Nanobody design against bis(5'-nucleosyl)-tetraphosphatase

The target was the symmetrical bis(5'-nucleosyl)-tetraphosphatase from an Oscillospiraceae bacterium.

Target sequence: MCKEITVAALDTLRALVGEKMSEYRFAHTRGVEQAVGELCALYLPEAAPQLRAAALLHDITKEWPREQAAAYIEAHGIALRPDEAASPKIWHGITAPLVIADEFSAFATPTVLSAVRWHTTGRSGMTLTEALLYLADYMEPTRTFADCVALRQAFFEAEPEKMDMAARLRHLWRVLLLSFDDTLAALAAEGAPVCADTLAAREYAAKMISRKEAEV

Starting nanobody, numbered sequentially along the chain: QVQLQESGGGLVQAGGSLRLSCAASGSIFKRKNIGWYRQAPGKEREFVAGITRRSITAYADSVKGRFTISRDNAKNTVYLQMNSLKPEDTAVYYCAVEPFFHMPDDDDDVNEAGYWGQGTQVTVSS

The two are predicted to dock like this:
Amino acid sequence: MCKEITVAALDTLRALVGEKMSEYRFAHTRGVEQAVGELCALYLPEAAPQLRAAALLHDITKEWPREQAAAYIEAHGIALRPDEAASPKIWHGITAPLVIADEFSAFATPTVLSAVRWHTTGRSGMTLTEALLYLADYMEPTRTFADCVALRQAFFEAEPEKMDMAARLRHLWRVLLLSFDDTLAALAAEGAPVCADTLAAREYAAKMISRKEAEV
Amino acid sequence: QVQLQESGGGLVQAGGSLRLSCAASGSIFKRKNIGWYRQAPGKEREFVAGITRRSITAYADSVKGRFTISRDNAKNTVYLQMNSLKPEDTAVYYCAVEPFFHMPDDDDDVNEAGYWGQGTQVTVSS
Repeated sequence: MCKEITVAALDTLRALVGEKMSEYRFAHTRGVEQAVGELCALYLPEAAPQLRAAALLHDITKEWPREQAAAYIEAHGIALRPDEAASPKIWHGITAPLVIADEFSAFATPTVLSAVRWHTTGRSGMTLTEALLYLADYMEPTRTFADCVALRQAFFEAEPEKMDMAARLRHLWRVLLLSFDDTLAALAAEGAPVCADTLAAREYAAKMISRKEAEV
Repeated sequence: QVQLQESGGGLVQAGGSLRLSCAASGSIFKRKNIGWYRQAPGKEREFVAGITRRSITAYADSVKGRFTISRDNAKNTVYLQMNSLKPEDTAVYYCAVEPFFHMPDDDDDVNEAGYWGQGTQVTVSS
């Protein structure tokens, strides 16, 4: 049975989340909530309540010290792959869903949990709701870094609201592919470990772009 | 030590132009996004323009159409061409290495982001 997430429930959640993070992190979080609202209007209006909840909760463990996050993962019996263990920056995608299930259970729907789980790395076969939260996190309006602004411009200047849904979905996957390529290039330039899920997500985005072109 | 050096600031009349340069040393240039920021007296530092390592550009709304950012890989330099200058463009201009979001040491607050240049003063008189 799906839980209904009401406007009132979201108002309460927003207040609770604001108490659990820095003002800086909360401003970003509100930006992501705004961005998923805009994206849901374009792609999946019925998912807006769940994705707004996911946005509010996605960084709930982001500011944890690394040792706290590691202890929490271990306490939940999760064995990290070597690539995951080498990439602490993705750990809040693992810990936040656990906290949501434990402490915010009214919002612990499959849609919310999966969107939050995969918002840092993506994955092969990522769903539309997972893709929308990932993109919102990258391009939300408080981000002023050049790569975030460029991605936001690439998405909106193509005027996706004027596309039919097939073209609009292809545009989404093209922008996601750009984001995955930017992330992988940045990791390579720093000599940083690459999570296998992001490589798989990039491959999946490329497949989603080309499927319609192969039918012509 | 900071490995970014700004130059090209000065005094110019409204409607005039200046070109700022940001020389980056070593591996910073080819591996990082570079941004221009400015800070007017009594105000917080604000984003002006940025260029990714793939030469994709971004601009604040207040300067779009008037300012152009570019990079010259042979000289390890990023330029900010500022045209149609207004008195409200008066500020100290800084170049900085921008953090890349979702990286291990990614800090979403640009003021905590890493290396900043020393700044160059731009003054636009009426």

All structures were modelled, and every statement about binding is a computed prediction rather than a measurement.

1. The first variant changed R to Y at position 54 in the binder's CDR2, where the arginine formed a salt bridge with target D182. It was predicted to bind worse than the starting design, which remained the baseline. The variant could not be placed reliably, but losing the charge pair was a plausible cause.

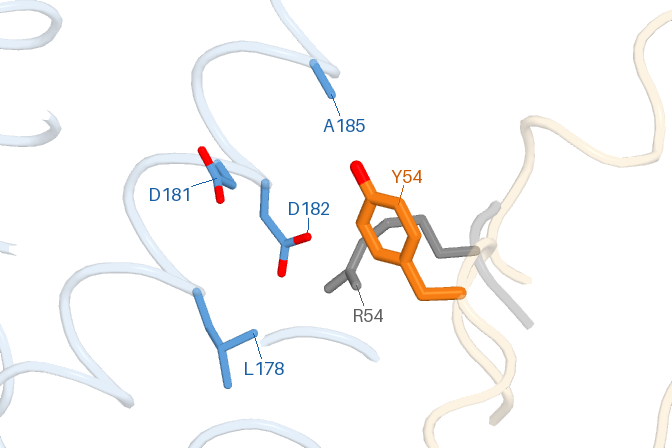
R to Y at position 54, with the old side chain gray, the new one orange and target L178, D181, D182 and A185 blue. These views use one predicted model apiece and draw its polar contacts as dashes; a bond that most other predictions lack is treated as absent in the text.

2. This variant combined N to H at position 33, R to F at position 53 and H to E at position 102. N33 had grazed target D147, R53 lay against target A186, and H102 against target T120 and Y138. The set was predicted to be tolerated, without a gain, and was not kept. In a shifted pose, H33, F53 and E102 met target D147, A185 and L187, respectively. Binder M103 gained contacts while F101 lost some, and these effects may have cancelled.

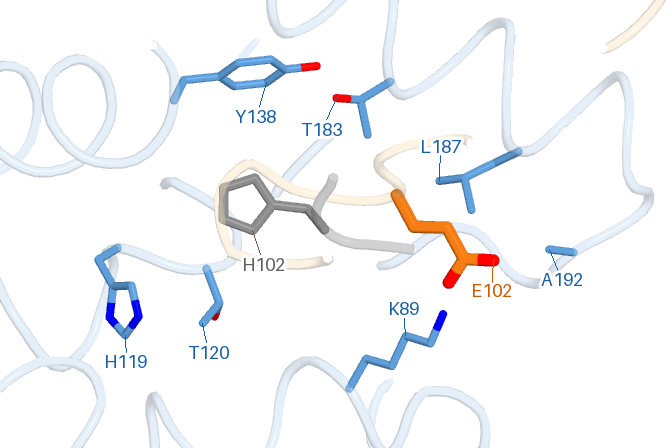
H to E at position 102, shown with target T120, Y138 and L187.

3. Next came R to I at position 31, K to F at position 32 and M to S at position 103. R31 had hydrogen-bonded to the backbone of target A189, K32 paired with target E190, and M103 rested on target A186, L187 and E190. The combination was predicted to weaken binding and was dropped. No dependable pose emerged. All three residues had held the same stretch of target helix, so the loss may have been cumulative.

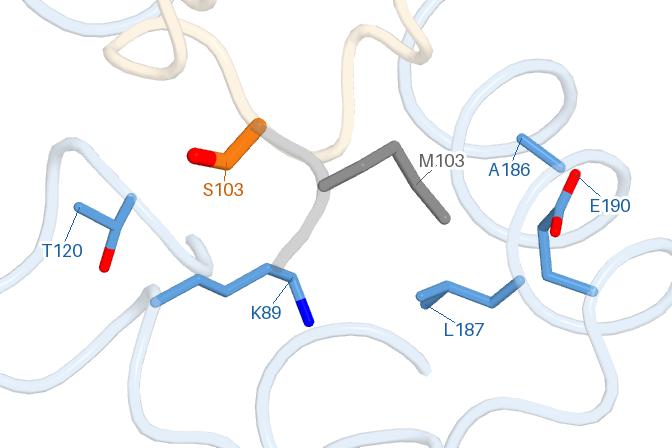
M to S at position 103, overlaid on the baseline pose near target A186, L187 and E190.

4. The mutation D to W at position 108 replaced a CDR3 residue that contacted target Y24 and formed salt bridges with target R25 and R143. It was predicted to leave binding about the same, and the baseline stood. The tryptophan settled against target F145, which binder V110 no longer touched. Aromatic contact may have offset the lost salt bridges, or they may have contributed little.

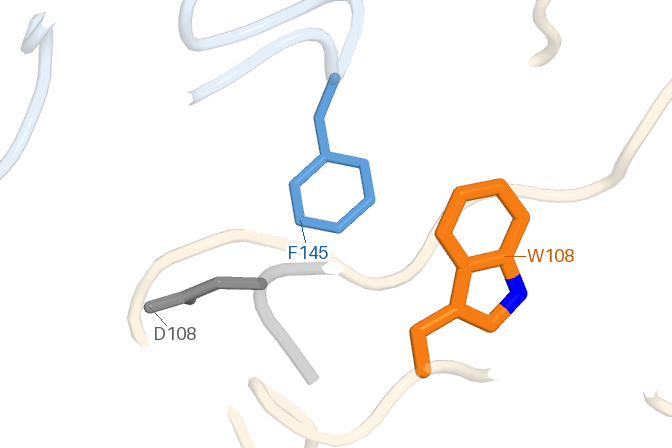
D to W at position 108 beside target F145, with the old binder overlaid on the new pose.

5. Also in CDR3, D to P at position 105 removed an aspartate that paired with target R66. This was predicted to boost binding greatly, and the variant became the baseline. The proline only brushed target K89, and binder D108 lost its hydrogen bond to target Y24 and its salt bridges to target R25 and R143. The contacts did not explain the gain; proline restricts the backbone and may have favored a useful loop shape.

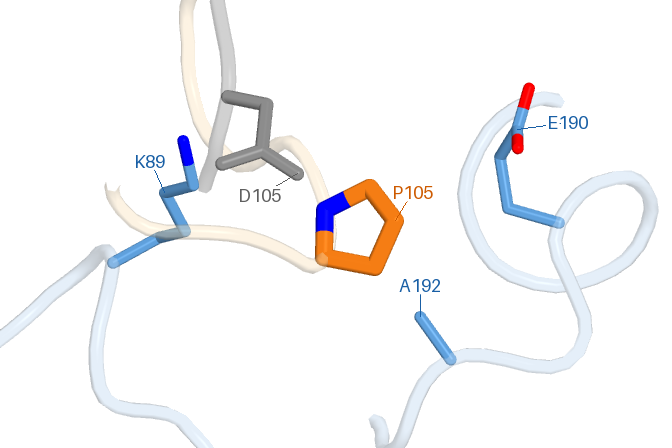
D to P at position 105 near target K89, E190 and A192, with the old binder overlaid on the new pose.

6. This variant carried H to S at position 102, P to D at position 104 and D to N at position 109. H102 had touched target Y138, P104 touched target K89, and D109 paired with target R25 while lying near target E63. It was predicted to bind worse and was set aside. S102 hydrogen-bonded to target T183, D104 formed a salt bridge with target K89, and N109 met target Y24. These polar contacts perhaps could not repay the loss of the histidine ring or the proline's rigidity.

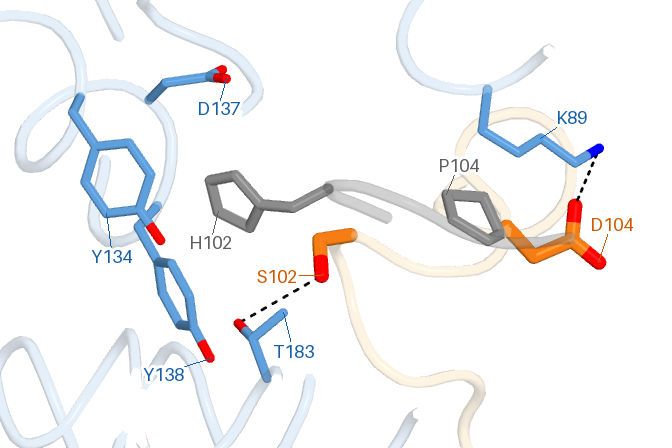
H to S at position 102 and P to D at position 104, with target K89, Y138 and T183.

7. The mutation F to Y at position 101 added a hydroxyl to a ring that lay against target R143 and F145. It was predicted to be harmless but brought no gain, so F101 stayed. The pose moved, taking Y101 to target K89 and E190 and binder P104 and P105 to target Y138. The loop apparently had more than one comparable way to sit.

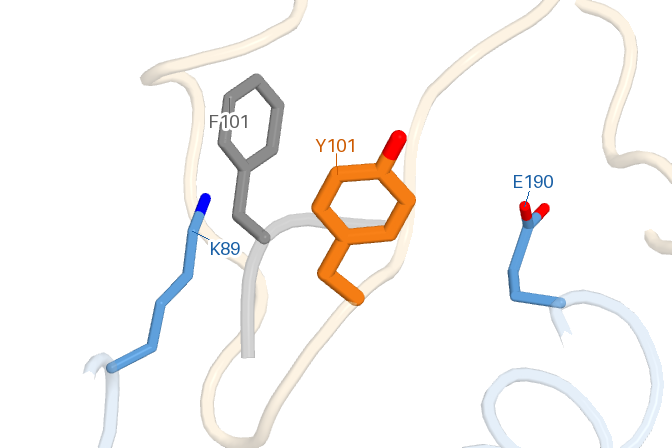
F to Y at position 101 near target K89 and E190, with the old binder overlaid on the new pose.

8. N to H at position 33, T to S at position 52 and D to S at position 107 were tried together. In this baseline N33 hydrogen-bonded to target D147, T52 leaned on the same aspartate, and D107 paired with target R66. The set was predicted to be very damaging and was discarded. Its placement was uncertain. Disturbing two neighbors of target D147 may have been costly, although H33 had been tolerated in variant 2 and could not be singled out.

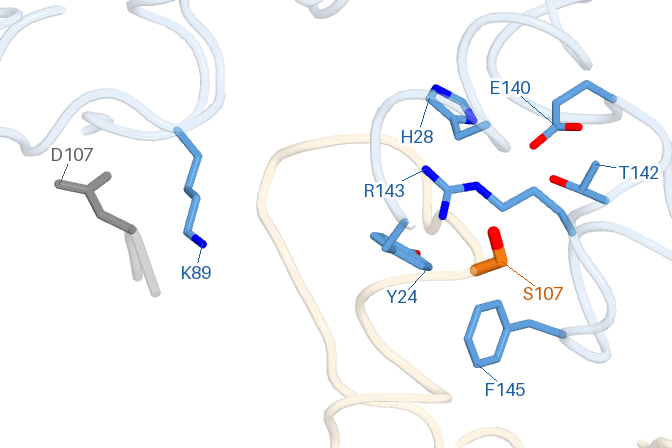
D to S at position 107, overlaid on the baseline pose near target Y24, K89, R143 and F145.

9. The mutation E to M at position 98 altered a CDR3 residue that sat against target F145 and A146 and hydrogen-bonded to the latter's backbone. It was predicted to diminish binding sharply, and E98 was retained. The model gave no reliable arrangement. Methionine has a similar length but is a poor hydrogen-bond acceptor, suggesting that the backbone bond mattered in this baseline.

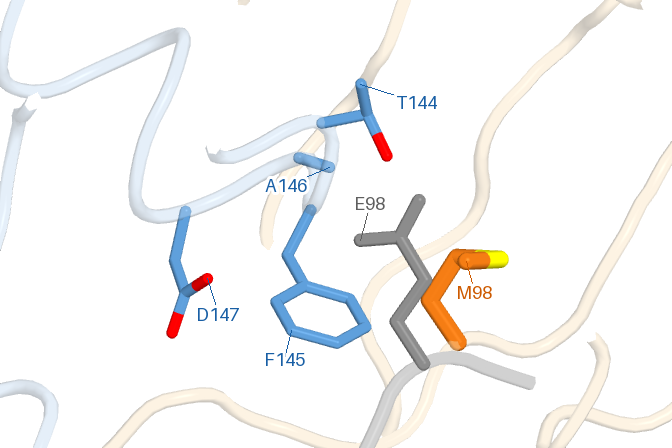
E to M at position 98, with target T144, F145, A146 and D147.

10. This variant joined R to K at position 53, F to I at position 100 and H to N at position 102. R53 had contacted target A185 and A186, F100 target T183 and A186, and H102 target Y138. It was predicted to bind far worse and was not kept. No trustworthy pose was found. Each mutation removed a broad, flat group, which may have reduced packing against the target helices.

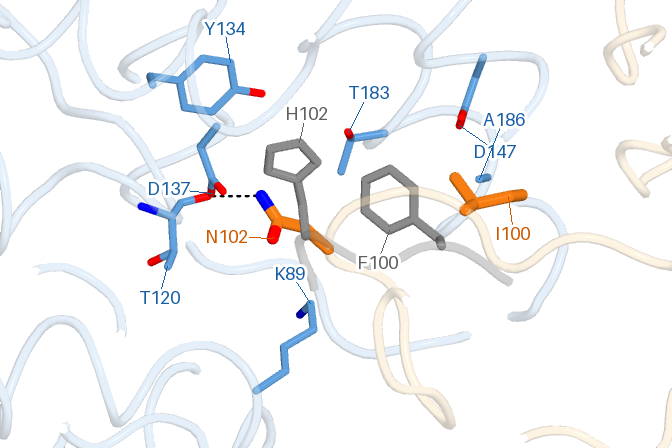
H to N at position 102 and F to I at position 100, with target Y134, D137, T183 and A186.

11. Within CDR3, F to Y at position 100 accompanied F to R at position 101 and P to K at position 104. F100 had rested on target T183 and A186, F101 on target R143 and F145, and P104 on target K89. The mutations were predicted to be very harmful and were dropped. In a rearranged complex, Y100 touched target E190, while R101 and K104 formed salt bridges with target D147 and D137, respectively. The new charge pairs seemed a poor exchange for the earlier aromatic packing and loop rigidity.

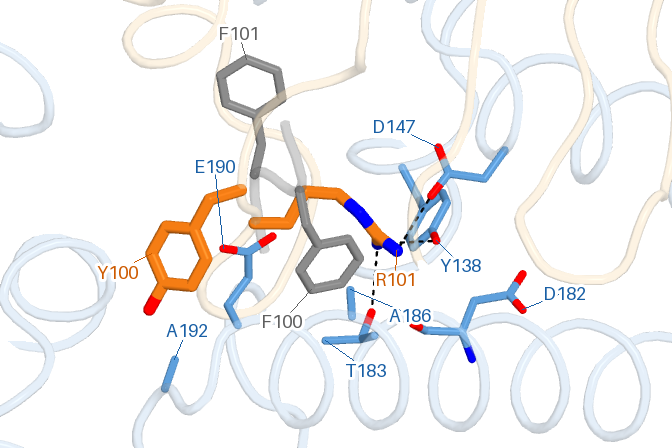
F to R at position 101 and F to Y at position 100 near target D147, A186 and E190, with the old binder overlaid on the new pose.

12. D to N at position 109 was now tried alone. The aspartate had formed a salt bridge with target R25 but also lay close to the negatively charged target E63. The mutation was predicted to strengthen binding and entered the baseline. N109 made no lasting target contact, while binder R54 gained packing against target D182 and binder M103 against target T120. Relief of charge repulsion was a plausible reason, and the result suggested that variant 6 had suffered from its other mutations.

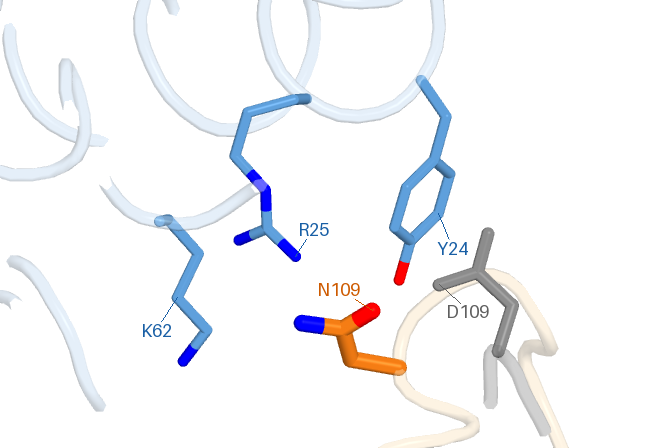
D to N at position 109 near target Y24, R25 and K62, with the old binder overlaid on the new pose.

13. The mutation P to Y at position 104 replaced a proline that only grazed target K89. It was predicted to weaken binding greatly, so the proline stayed. The tyrosine reached target I90 and L187, but binder R53, R54 and F100 lost their packing against target A186, D182 and T183, respectively. Fitting the larger ring may have pulled the binder out of register with that helix.

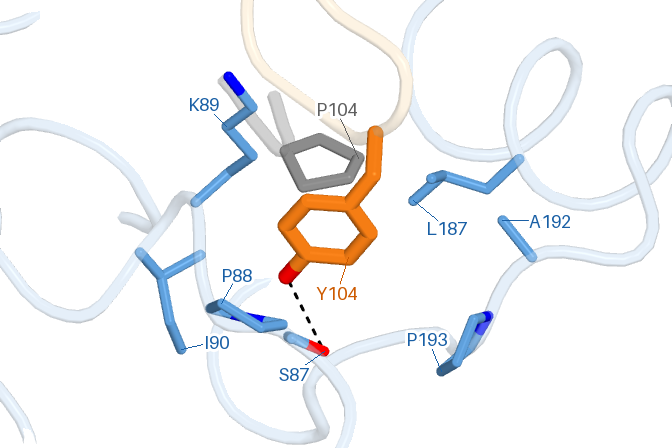
P to Y at position 104, with target K89, I90 and L187.

14. In CDR1, N to I at position 33 replaced the amide that hydrogen-bonded to target D147. The variant was predicted to bind much worse and was discarded. It could not be positioned with confidence. An isoleucine side chain cannot donate a hydrogen bond, and probably left the target's carboxylate facing a nonpolar group.

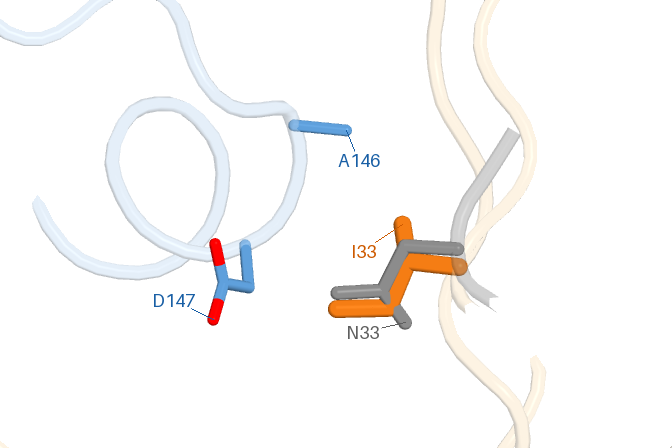
N to I at position 33, with target A146 and D147.

15. The mutation N to S at position 109 changed a residue with no persistent target contact. It was predicted to be tolerated, with no advantage, and N109 remained. Serine likewise found no stable partner, and elsewhere binder D61 came near the like-charged target E157. The similar results for two neutral residues fitted the idea that removing the charge was what had mattered here.

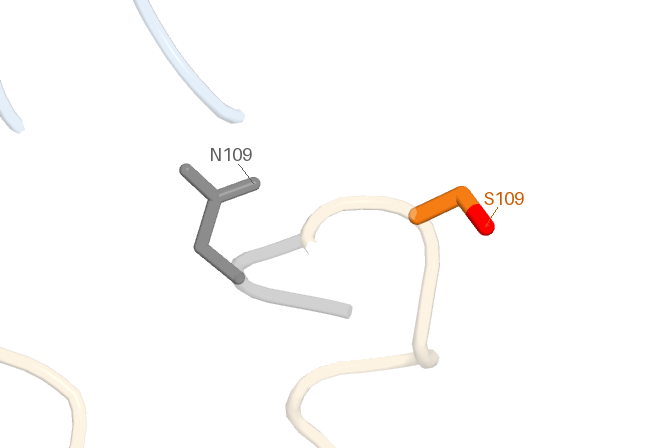
N to S at position 109, with the old binder overlaid on the new pose and no target residue near enough to draw.

16. This variant combined N to S at position 33, M to P at position 103 and D to N at position 107. N33 had hydrogen-bonded to target D147, M103 touched target I90 and T120, and D107 paired with target K89. The set was predicted to be advantageous and became the baseline. S33 kept the hydrogen bond, P103 stayed on target T120, and N107 met target Y24 and F145. The pose shifted, giving binder R53 a salt bridge with target D147 and bringing framework Y37 onto target T144, while binder F101 lost contacts. Three consecutive prolines may have stiffened CDR3, but no mutation could be credited alone.

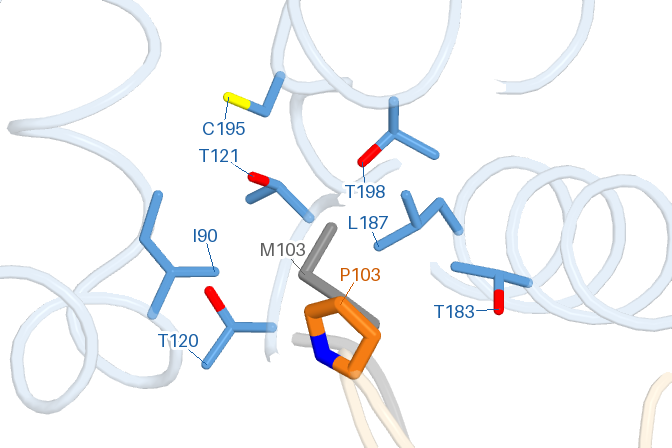
M to P at position 103, with target I90, T120 and L187.

17. P to Y at position 104 was tried on this baseline, where the proline lay against target D137 and Y138. It was predicted to diminish binding greatly and was not kept. The tyrosine lodged among target I90, T121, T183 and L187 and hydrogen-bonded to target T198 and the C195 backbone. As the pose moved, binder P105 lost its bond to target R143, and binder D106 its bonds to target Y24 and R25. As in variant 13, accommodating the ring appeared to cost contacts elsewhere.

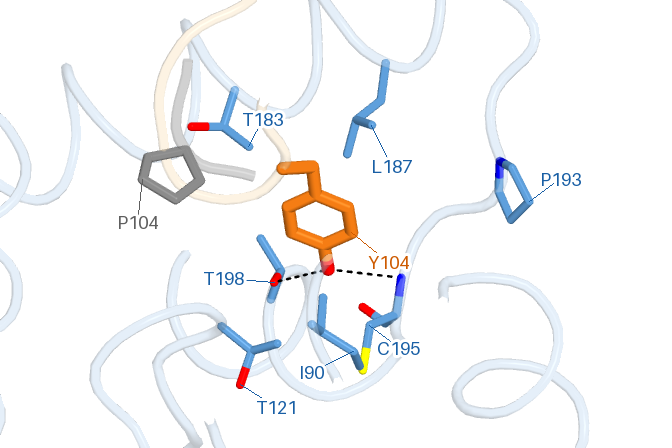
P to Y at position 104 near target I90, L187, C195 and T198, with the old binder overlaid on the new pose.

The best design was variant 16, which was predicted to bind far better than the start and had a confidently modelled interface. It carried N to S at position 33, M to P at position 103, D to P at position 105, D to N at position 107 and D to N at position 109.

Final sequence: QVQLQESGGGLVQAGGSLRLSCAASGSIFKRKSIGWYRQAPGKEREFVAGITRRSITAYADSVKGRFTISRDNAKNTVYLQMNSLKPEDTAVYYCAVEPFFHPPPDNDNVNEAGYWGQGTQVTVSS

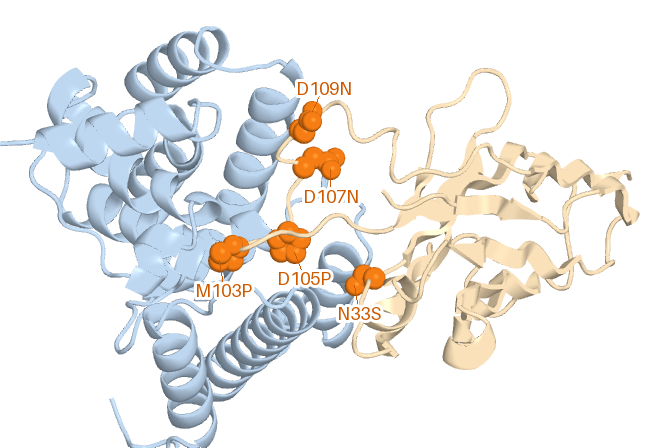
The final complex, with the target pale blue, the binder pale orange and the mutated side chains as orange spheres.

The predictions favored a binder that met the target's acidic residues with positive side chains: K32 at target E190, R53 at target D147, R54 at target D182 and K64 at target E157. Position 33 suited a small hydrogen-bond donor, S or N, facing target D147. Aromatic Y37 and F47 covered target T144, E98 lay on target F145, and F100 rested on the helix around target A186. In CDR3, the predictions favored prolines at positions 103 to 105 along target T120, D137 and Y138, and a neutral polar residue at position 109. Acidic D106 faced target R25, K62 and R143 in the final model.

The predictions argued against nonpolar replacements at binder positions 33 and 98, tyrosine at position 54, and giving up P104, especially for a bulky ring. New salt bridges or hydrogen bonds did not ensure better predicted binding, particularly when making them displaced existing contacts.